Client: The target is a PASTA domain-containing protein from Micromonospora, possibly just one domain of it, and the binder is a nanobody.

Target sequence: MPVPPLAGLPQATAEGLLTRLGLAYRVVYRPSELPPGTVVGTEPEAGTSVSTDDEVLLIISQADSPTGASPTTPSPTVTSTP

Starting nanobody: QVQLVETGGGLVQAGGSLRLSCAASGSISGIVLMGWFRQAPGKEREFVATIMDRDDSTYYADSVKGRFTISRDNGKNMVYLQMHSLKPEDTAIYYCAALYYDSNSPDGFLYYWGQGTQVTVSS

Predicted complex (target, then binder):
């Protein structure tokens, strides 16, 4: 079955749809201009055929410029980026 | 084929209210979720609210939580967005969207979009 086009949806909506379809998934966070908690995309990309035994990577927006503080996770790499 | 028709947009003062309606017609049995998105000038389209077809679960963008309410008619062919406490930053073209699934189609999933309705919030 094809990966649903989840980009732009909230994480909870995306997870609910994947669960309804019986697709296994894993969540990762990536900096993005989208509001935090918004789906950036998936891997494989939307429309790619997968089986229910495959795992879909659900990519969720995190703040564009992580601060030097640890806002959400205890183990971000401490590097400055512009 | 699914057709979506939005109504209810317009000009409103800050603090005001509007109710957007979206009528779906055509082959609507394949719709798995419906929702509202918006695009302000110079910005990317952003999620506003969704409602799931089977359990009526609702989800909102943080920027509209507590102010906007999505709901659906029992016939599942009408979706509403009730907007309260409108702010100038809510100014955008609001699009109704439906995600459709057809297991017999090579495309599988398709988004259908309305033409959009302008909401303008003046200060």
């Amino acid at each position: 079955m094809p990966v649903p086009p989840l980009a732009g949806l909230p994480q909870a909506t995306a997870e609910g749809l994947l669960t309804r379809l019986g697709l296994a998934y894993r969540v990762v966070y990536r900096p993005s201009e989208l509001p935090p908690g918004t789906v950036v995309g998936t891997e494989p990309e939307a429309g790619t055929s997968v089986s229910t035994d495959d795992e879909v990577l659900l990519i969720i927006s995190q703040a564009d410029s992580p601060t030097g503080a640890s806002p959400t996770t205890p183990s971000p790499t401490v590097t400055s980026t512009p | 084929q699914v057709q979506l028709v939005e109504t209810g947009g317009g000009l409103v003062q800050a603090g005001g209210s509007l109710r957007l309606s979206c009528a779906a017609s055509g082959s609507i049995s394949g719709i798995v979720l419906m929702g509202w998105f918006r695009q302000a000038p110079g910005k990317e389209r952003e999620f506003v609210a969704t409602i799931m077809d089977r359990d009526d679960s609702t989800y909102y963008a943080d920027s509209v939580k507590g102010r906007f309410t999505i709901s659906r008619d029992n016939g599942k062919n009408m979706v509403y967005l009730q907007m309260h406490s409108l702010k100038p930053e809510d100014t955008a073209i609001y699009y109704c969207a439906a995600l459709y699934y057809d297991s017999n189609s090579p495309d599988g999933f398709l988004y259908y979009w309305g033409q959009g309705t302008q909401v303008t919030v003046s200060s």

What does the site look like?

Consultant: It combines the target's proline-rich start, from Met1 to Pro10, with a helix bearing Ala12, Thr13, Gly16, Leu17, Arg20 and Leu21. Nanobody numbering is sequential along the chain. All structures and binding effects here are computed by a model, not measured.

Client: What does Y59L do in the nanobody's CDR2?

Consultant: Tyr59 lies against the target's Pro10, Ala12 and Thr13. The mutant is predicted to bind worse. The model cannot place it reliably, so there are no new contacts to read; branched leucine may fit this surface poorly.

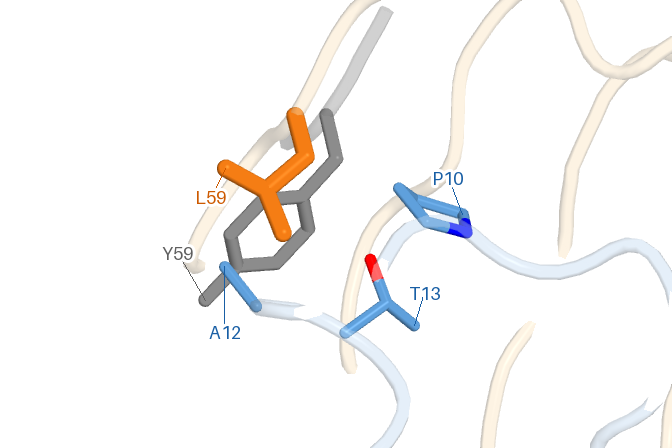
Y59L beside target Pro10, Ala12 and Thr13, with the old side chain gray, the new one orange and target residues blue. Throughout, dashed lines are the polar contacts of just the one model drawn; the description keeps to bonds found in a majority of the models.

Client: And M52F+F109W?

Consultant: Met52 in CDR2 touches target Leu17, while Phe109 in CDR3 covers Pro2 through Pro5 and Leu21. The calculation favors the pair, which becomes the running best. Phe52 spreads over Thr13, Gly16, Leu17 and Arg20, and Trp109 gives up Val3 but hydrogen-bonds to the Pro2 backbone. The nanobody's Val32 stops resting against Arg20. Broader rings plausibly cover the site better, though neither edit can be credited separately.

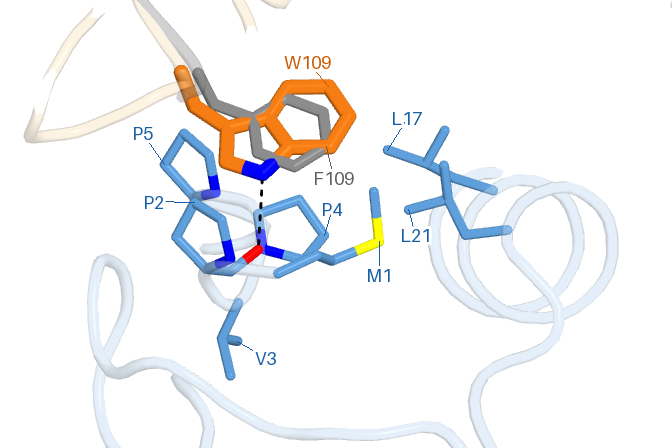
F109W with target Met1 through Pro5, Leu17 and Leu21.

Client: What about W109D?

Consultant: Trp109 has that backbone bond and contacts target Pro2, Pro4, Pro5 and Leu21. Predicted affinity is far lower, and no dependable binding mode emerges. A small, charged aspartate probably leaves this nonpolar patch uncovered and is costly to bury.

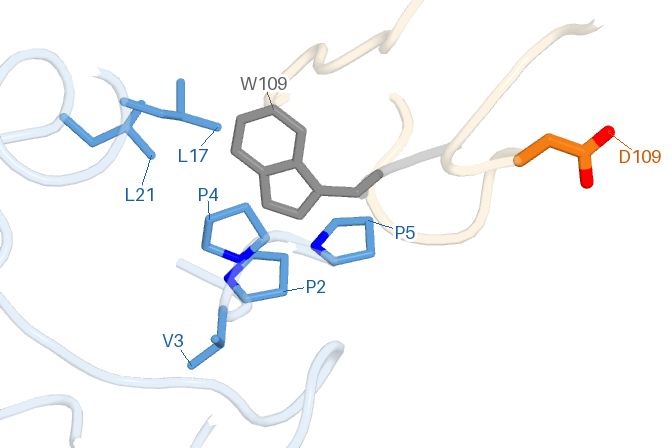
W109D laid onto the earlier design's pose, near target Pro2 through Pro5, Leu17 and Leu21.

Client: How does T50L fare?

Consultant: Thr50 in CDR2 touches and hydrogen-bonds to target Thr13. This is a predicted loss. Leucine keeps the contact but has no hydroxyl for the bond, and the nanobody's Phe52 loses touch with Gly16. A small polar side chain seems to suit the spot.

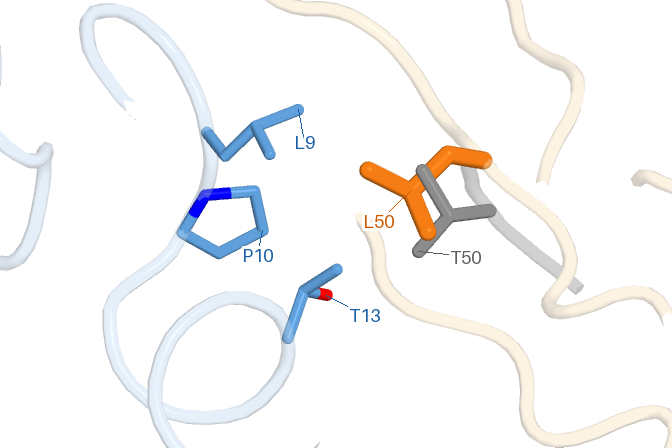
T50L with target Leu9, Pro10 and Thr13.

Client: What happens with F52Y?

Consultant: Phe52 lies along the target helix from Thr13 to Arg20. Predicted affinity is essentially unchanged, so Phe52 stays. Tyrosine adds hydrogen bonds to the Thr13 and Leu17 backbone but drops Gly16. Those bonds may only repay the cost of taking its hydroxyl out of water.

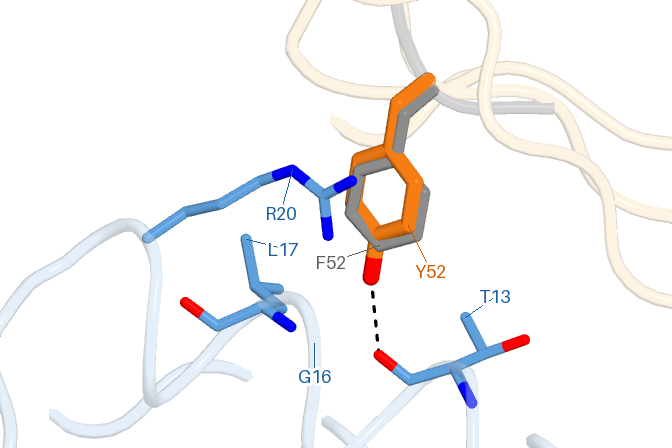
F52Y with target Thr13, Gly16, Leu17 and Arg20.

Client: And D55Q+Y101I?

Consultant: Asp55 in CDR2 forms a salt bridge with target Arg20, and Tyr101 in CDR3 rests on Met1 and Pro2. The mutant is strongly disfavored by the calculation, and its placement is uncertain. Losing the charge pair, the ring or both could be responsible.

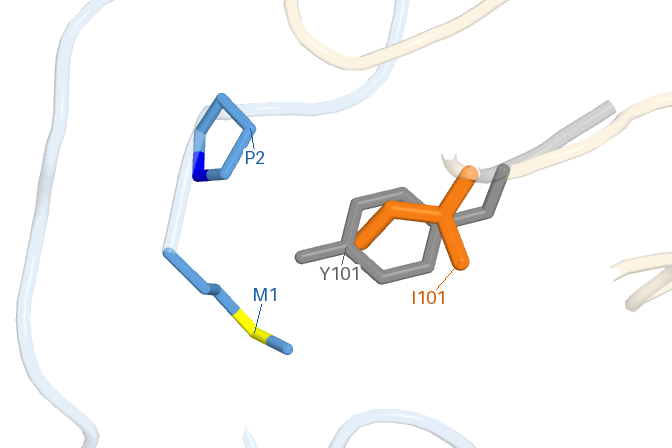
Y101I with target Met1 and Pro2.

Client: What comes of T50H+L99V?

Consultant: Thr50 bonds to target Thr13, and Leu99 in CDR3 touches Pro5. The predicted loss is large, with no trustworthy pose. Histidine may crowd the threonine's place, and shorter valine may fall short of Pro5, but their effects cannot be separated.

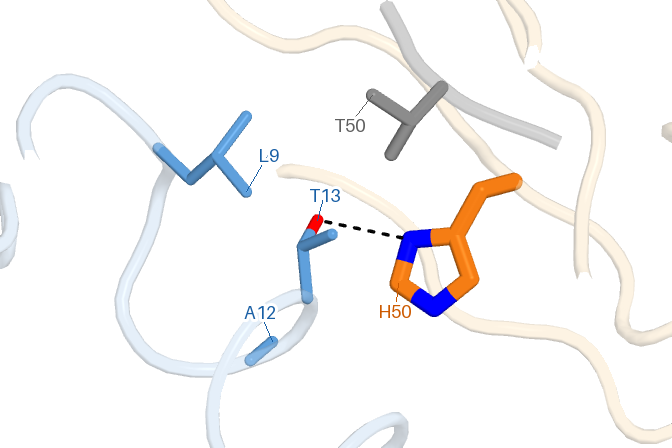
T50H with target Leu9, Ala12 and Thr13.

Client: How about Y59W?

Consultant: In the running best, Tyr59 contacts target Ala12 and Thr13. The calculation disfavors tryptophan. It touches the same residues, so the contacts don't explain the result; the extra bulk appears to buy nothing.

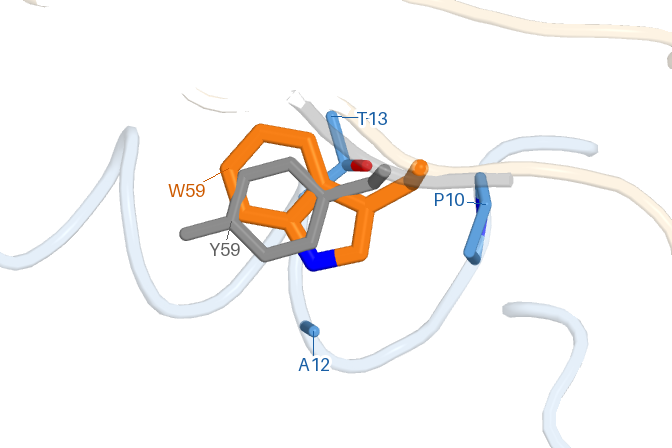
Y59W with target Pro10, Ala12 and Thr13.

Client: What does S57V+Y111M do?

Consultant: Ser57 in CDR2 hydrogen-bonds to target Arg20. Tyr111 in CDR3 leans on Pro5 and bonds to its backbone. The mutant is predicted to bind about as well and is not kept. Val57 only grazes Arg20, Met111 finds no lasting partner, and the nanobody's Tyr101 loses Met1. Why these losses cost so little is unclear.

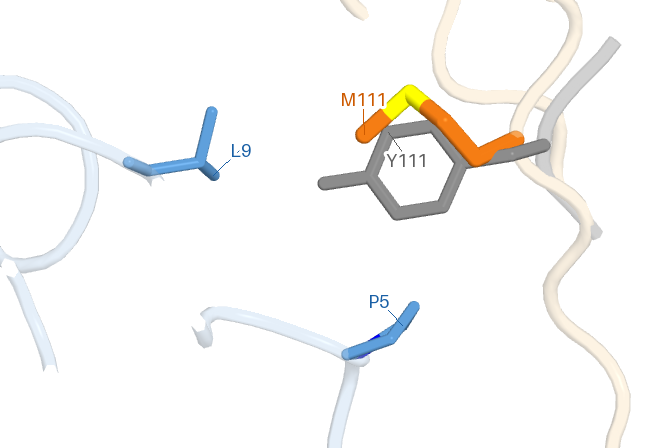
Y111M with target Pro5 and Leu9.

Client: And S105L+Y111W, both in CDR3?

Consultant: Ser105 has no consistent target contact, while Tyr111 holds Pro5 as before. Predicted affinity is higher, making this the running best. Trp111 keeps the backbone bond and extends to Leu9, and the nanobody's Asp107 now meets target Gly47. Leu105 stays off the target. The larger ring is a plausible cause, but Leu105 could help by shaping the loop.

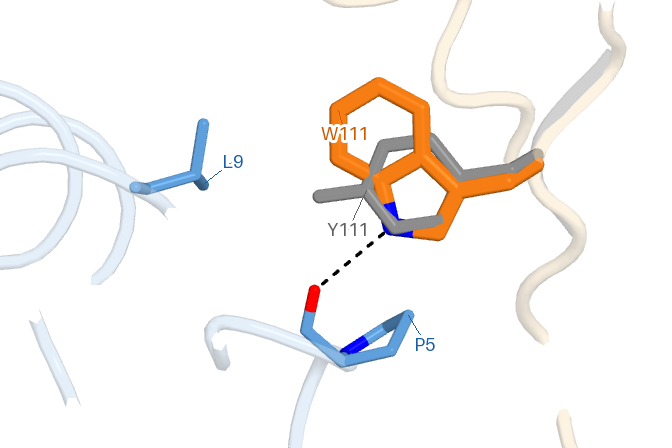
Y111W with target Pro5 and Leu9.

Client: What about D107A?

Consultant: Asp107 sits against target Gly47. The calculation shows no real difference, and aspartate is retained. Alanine just brushes Pro2 and Gly47, which suggests this contact carries little weight.

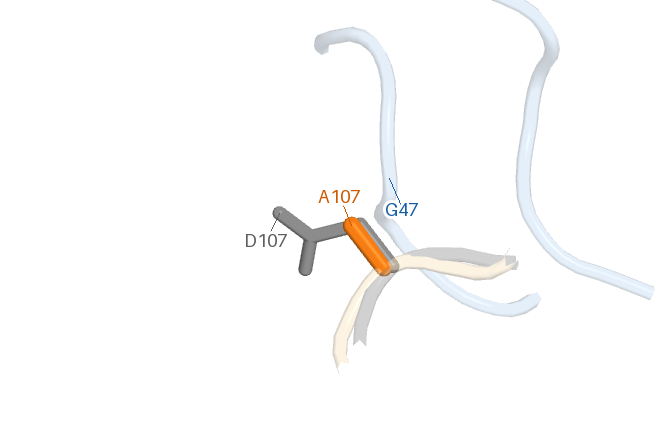
D107A with target Gly47.

Client: How does L33F+F52Y turn out?

Consultant: Leu33 in CDR1 hardly reaches target Thr13 and Leu17, and Phe52 covers the helix beside it. The pair is predicted to bind worse. Phe33 contacts Leu9 and Thr13, while Tyr52 makes the same backbone bonds as before. Since F52Y alone is neutral in an earlier design, suspicion falls on Phe33 or on crowding between the rings.

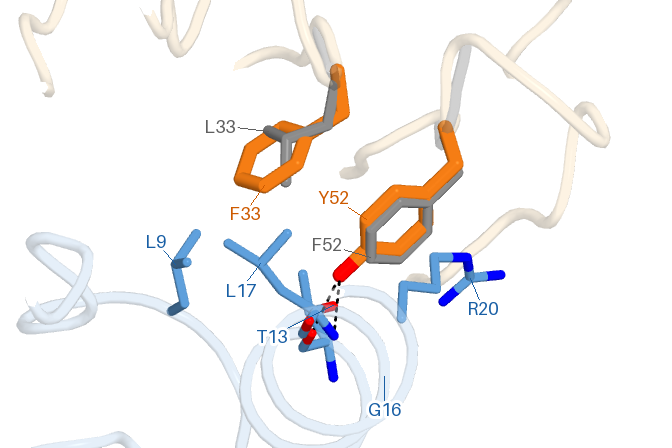
L33F+F52Y with target Leu9, Thr13, Gly16, Leu17 and Arg20.

Client: And R54D?

Consultant: Arg54 in CDR2 makes only glancing contact with target Arg20, another positive residue. Reversing the charge gives a predicted gain and a new running best. Asp54 lies against Arg20 and forms a salt bridge, so attraction probably replaces repulsion.

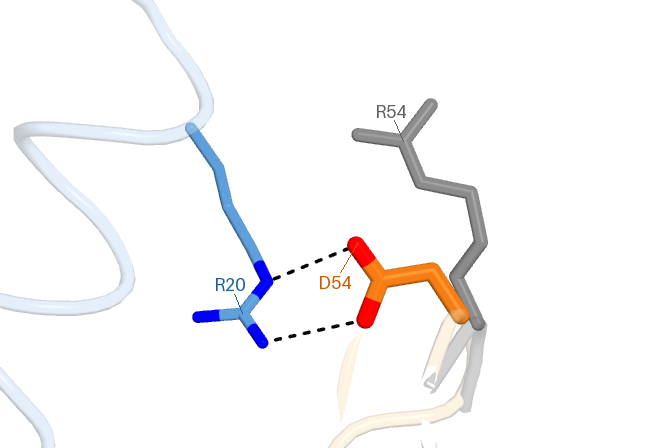
R54D with target Arg20.

Client: What does D55E do next door?

Consultant: Asp55 also has a salt bridge to target Arg20. Predicted affinity is lower with glutamate. Glu55 holds no stable contact, and although the nanobody's Asp53 picks up a bridge to Arg20, Asp54 no longer nestles against it. The charge is the same, so side-chain length seems to matter.

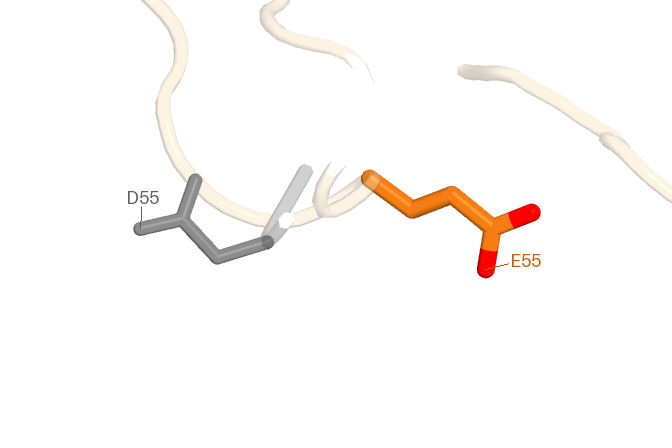
D55E, with the old binder laid onto the new pose and no target residue near enough to draw.

Client: What about F52I?

Consultant: Phe52 spans target Thr13, Gly16, Leu17 and Arg20. Isoleucine is disfavored by the calculation. It retains only Gly16 and Arg20, suggesting that a flat ring, as in phenylalanine or tyrosine, covers this helix face better than a branched chain.

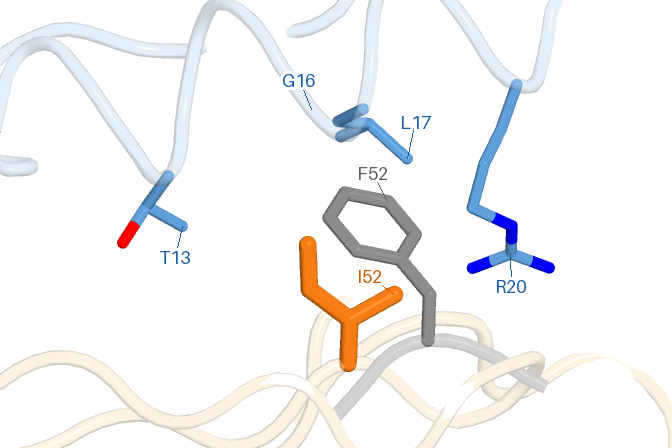
F52I with target Thr13, Gly16, Leu17 and Arg20.

Client: And Y59Q?

Consultant: Tyr59 still touches target Ala12 and Thr13. The mutant is predicted to bind better and becomes the running best. Gln59 contacts only Ala12, while the nanobody's Ser57 recovers a hydrogen bond to Arg20 that had lapsed. With leucine and tryptophan both disfavored in earlier designs, this position may prefer a polar, flexible side chain, perhaps letting CDR2 settle.

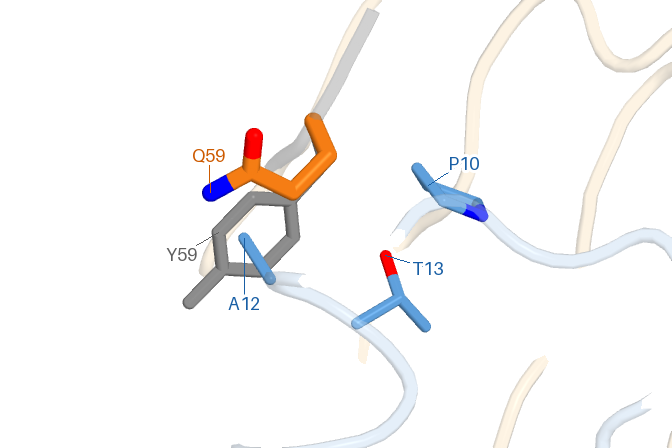
Y59Q with target Pro10, Ala12 and Thr13.

Client: Which design is best overall?

Consultant: That one, carrying M52F+R54D+Y59Q+S105L+F109W+Y111W. It is predicted to bind far better than the start, with a confidently modelled interface.

Final nanobody: QVQLVETGGGLVQAGGSLRLSCAASGSISGIVLMGWFRQAPGKEREFVATIFDDDDSTQYADSVKGRFTISRDNGKNMVYLQMHSLKPEDTAIYYCAALYYDSNLPDGWLWYWGQGTQVTVSS

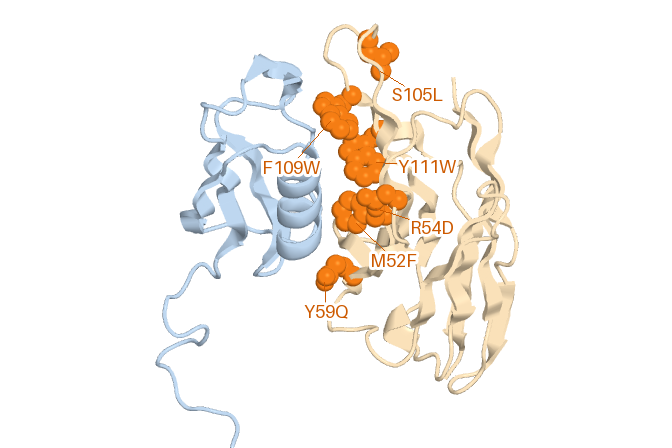
The whole final complex, with the target pale blue, the binder pale orange and side chains that differ from the start as orange spheres.

Client: So what does this target want from a binder?

Consultant: The predictions favor large rings over its proline-rich start. The nanobody's Trp109 and Trp111 supply both nonpolar surface and backbone hydrogen bonds, flanked by Leu99 and Tyr101, although position 111 looks more forgiving. Along the target helix, they favor an aromatic at nanobody position 52, small polar Thr50 against Thr13, and glutamine at 59 beside Ala12. Target Arg20 is best met by short acidic side chains, Asp54 and Asp55.

The predictions argue against aspartate at 109, arginine at 54, glutamate at 55, isoleucine at 52, leucine at 50, leucine or tryptophan at 59, and probably added bulk at 33. Extra contacts or hydrogen bonds do not by themselves ensure higher predicted affinity.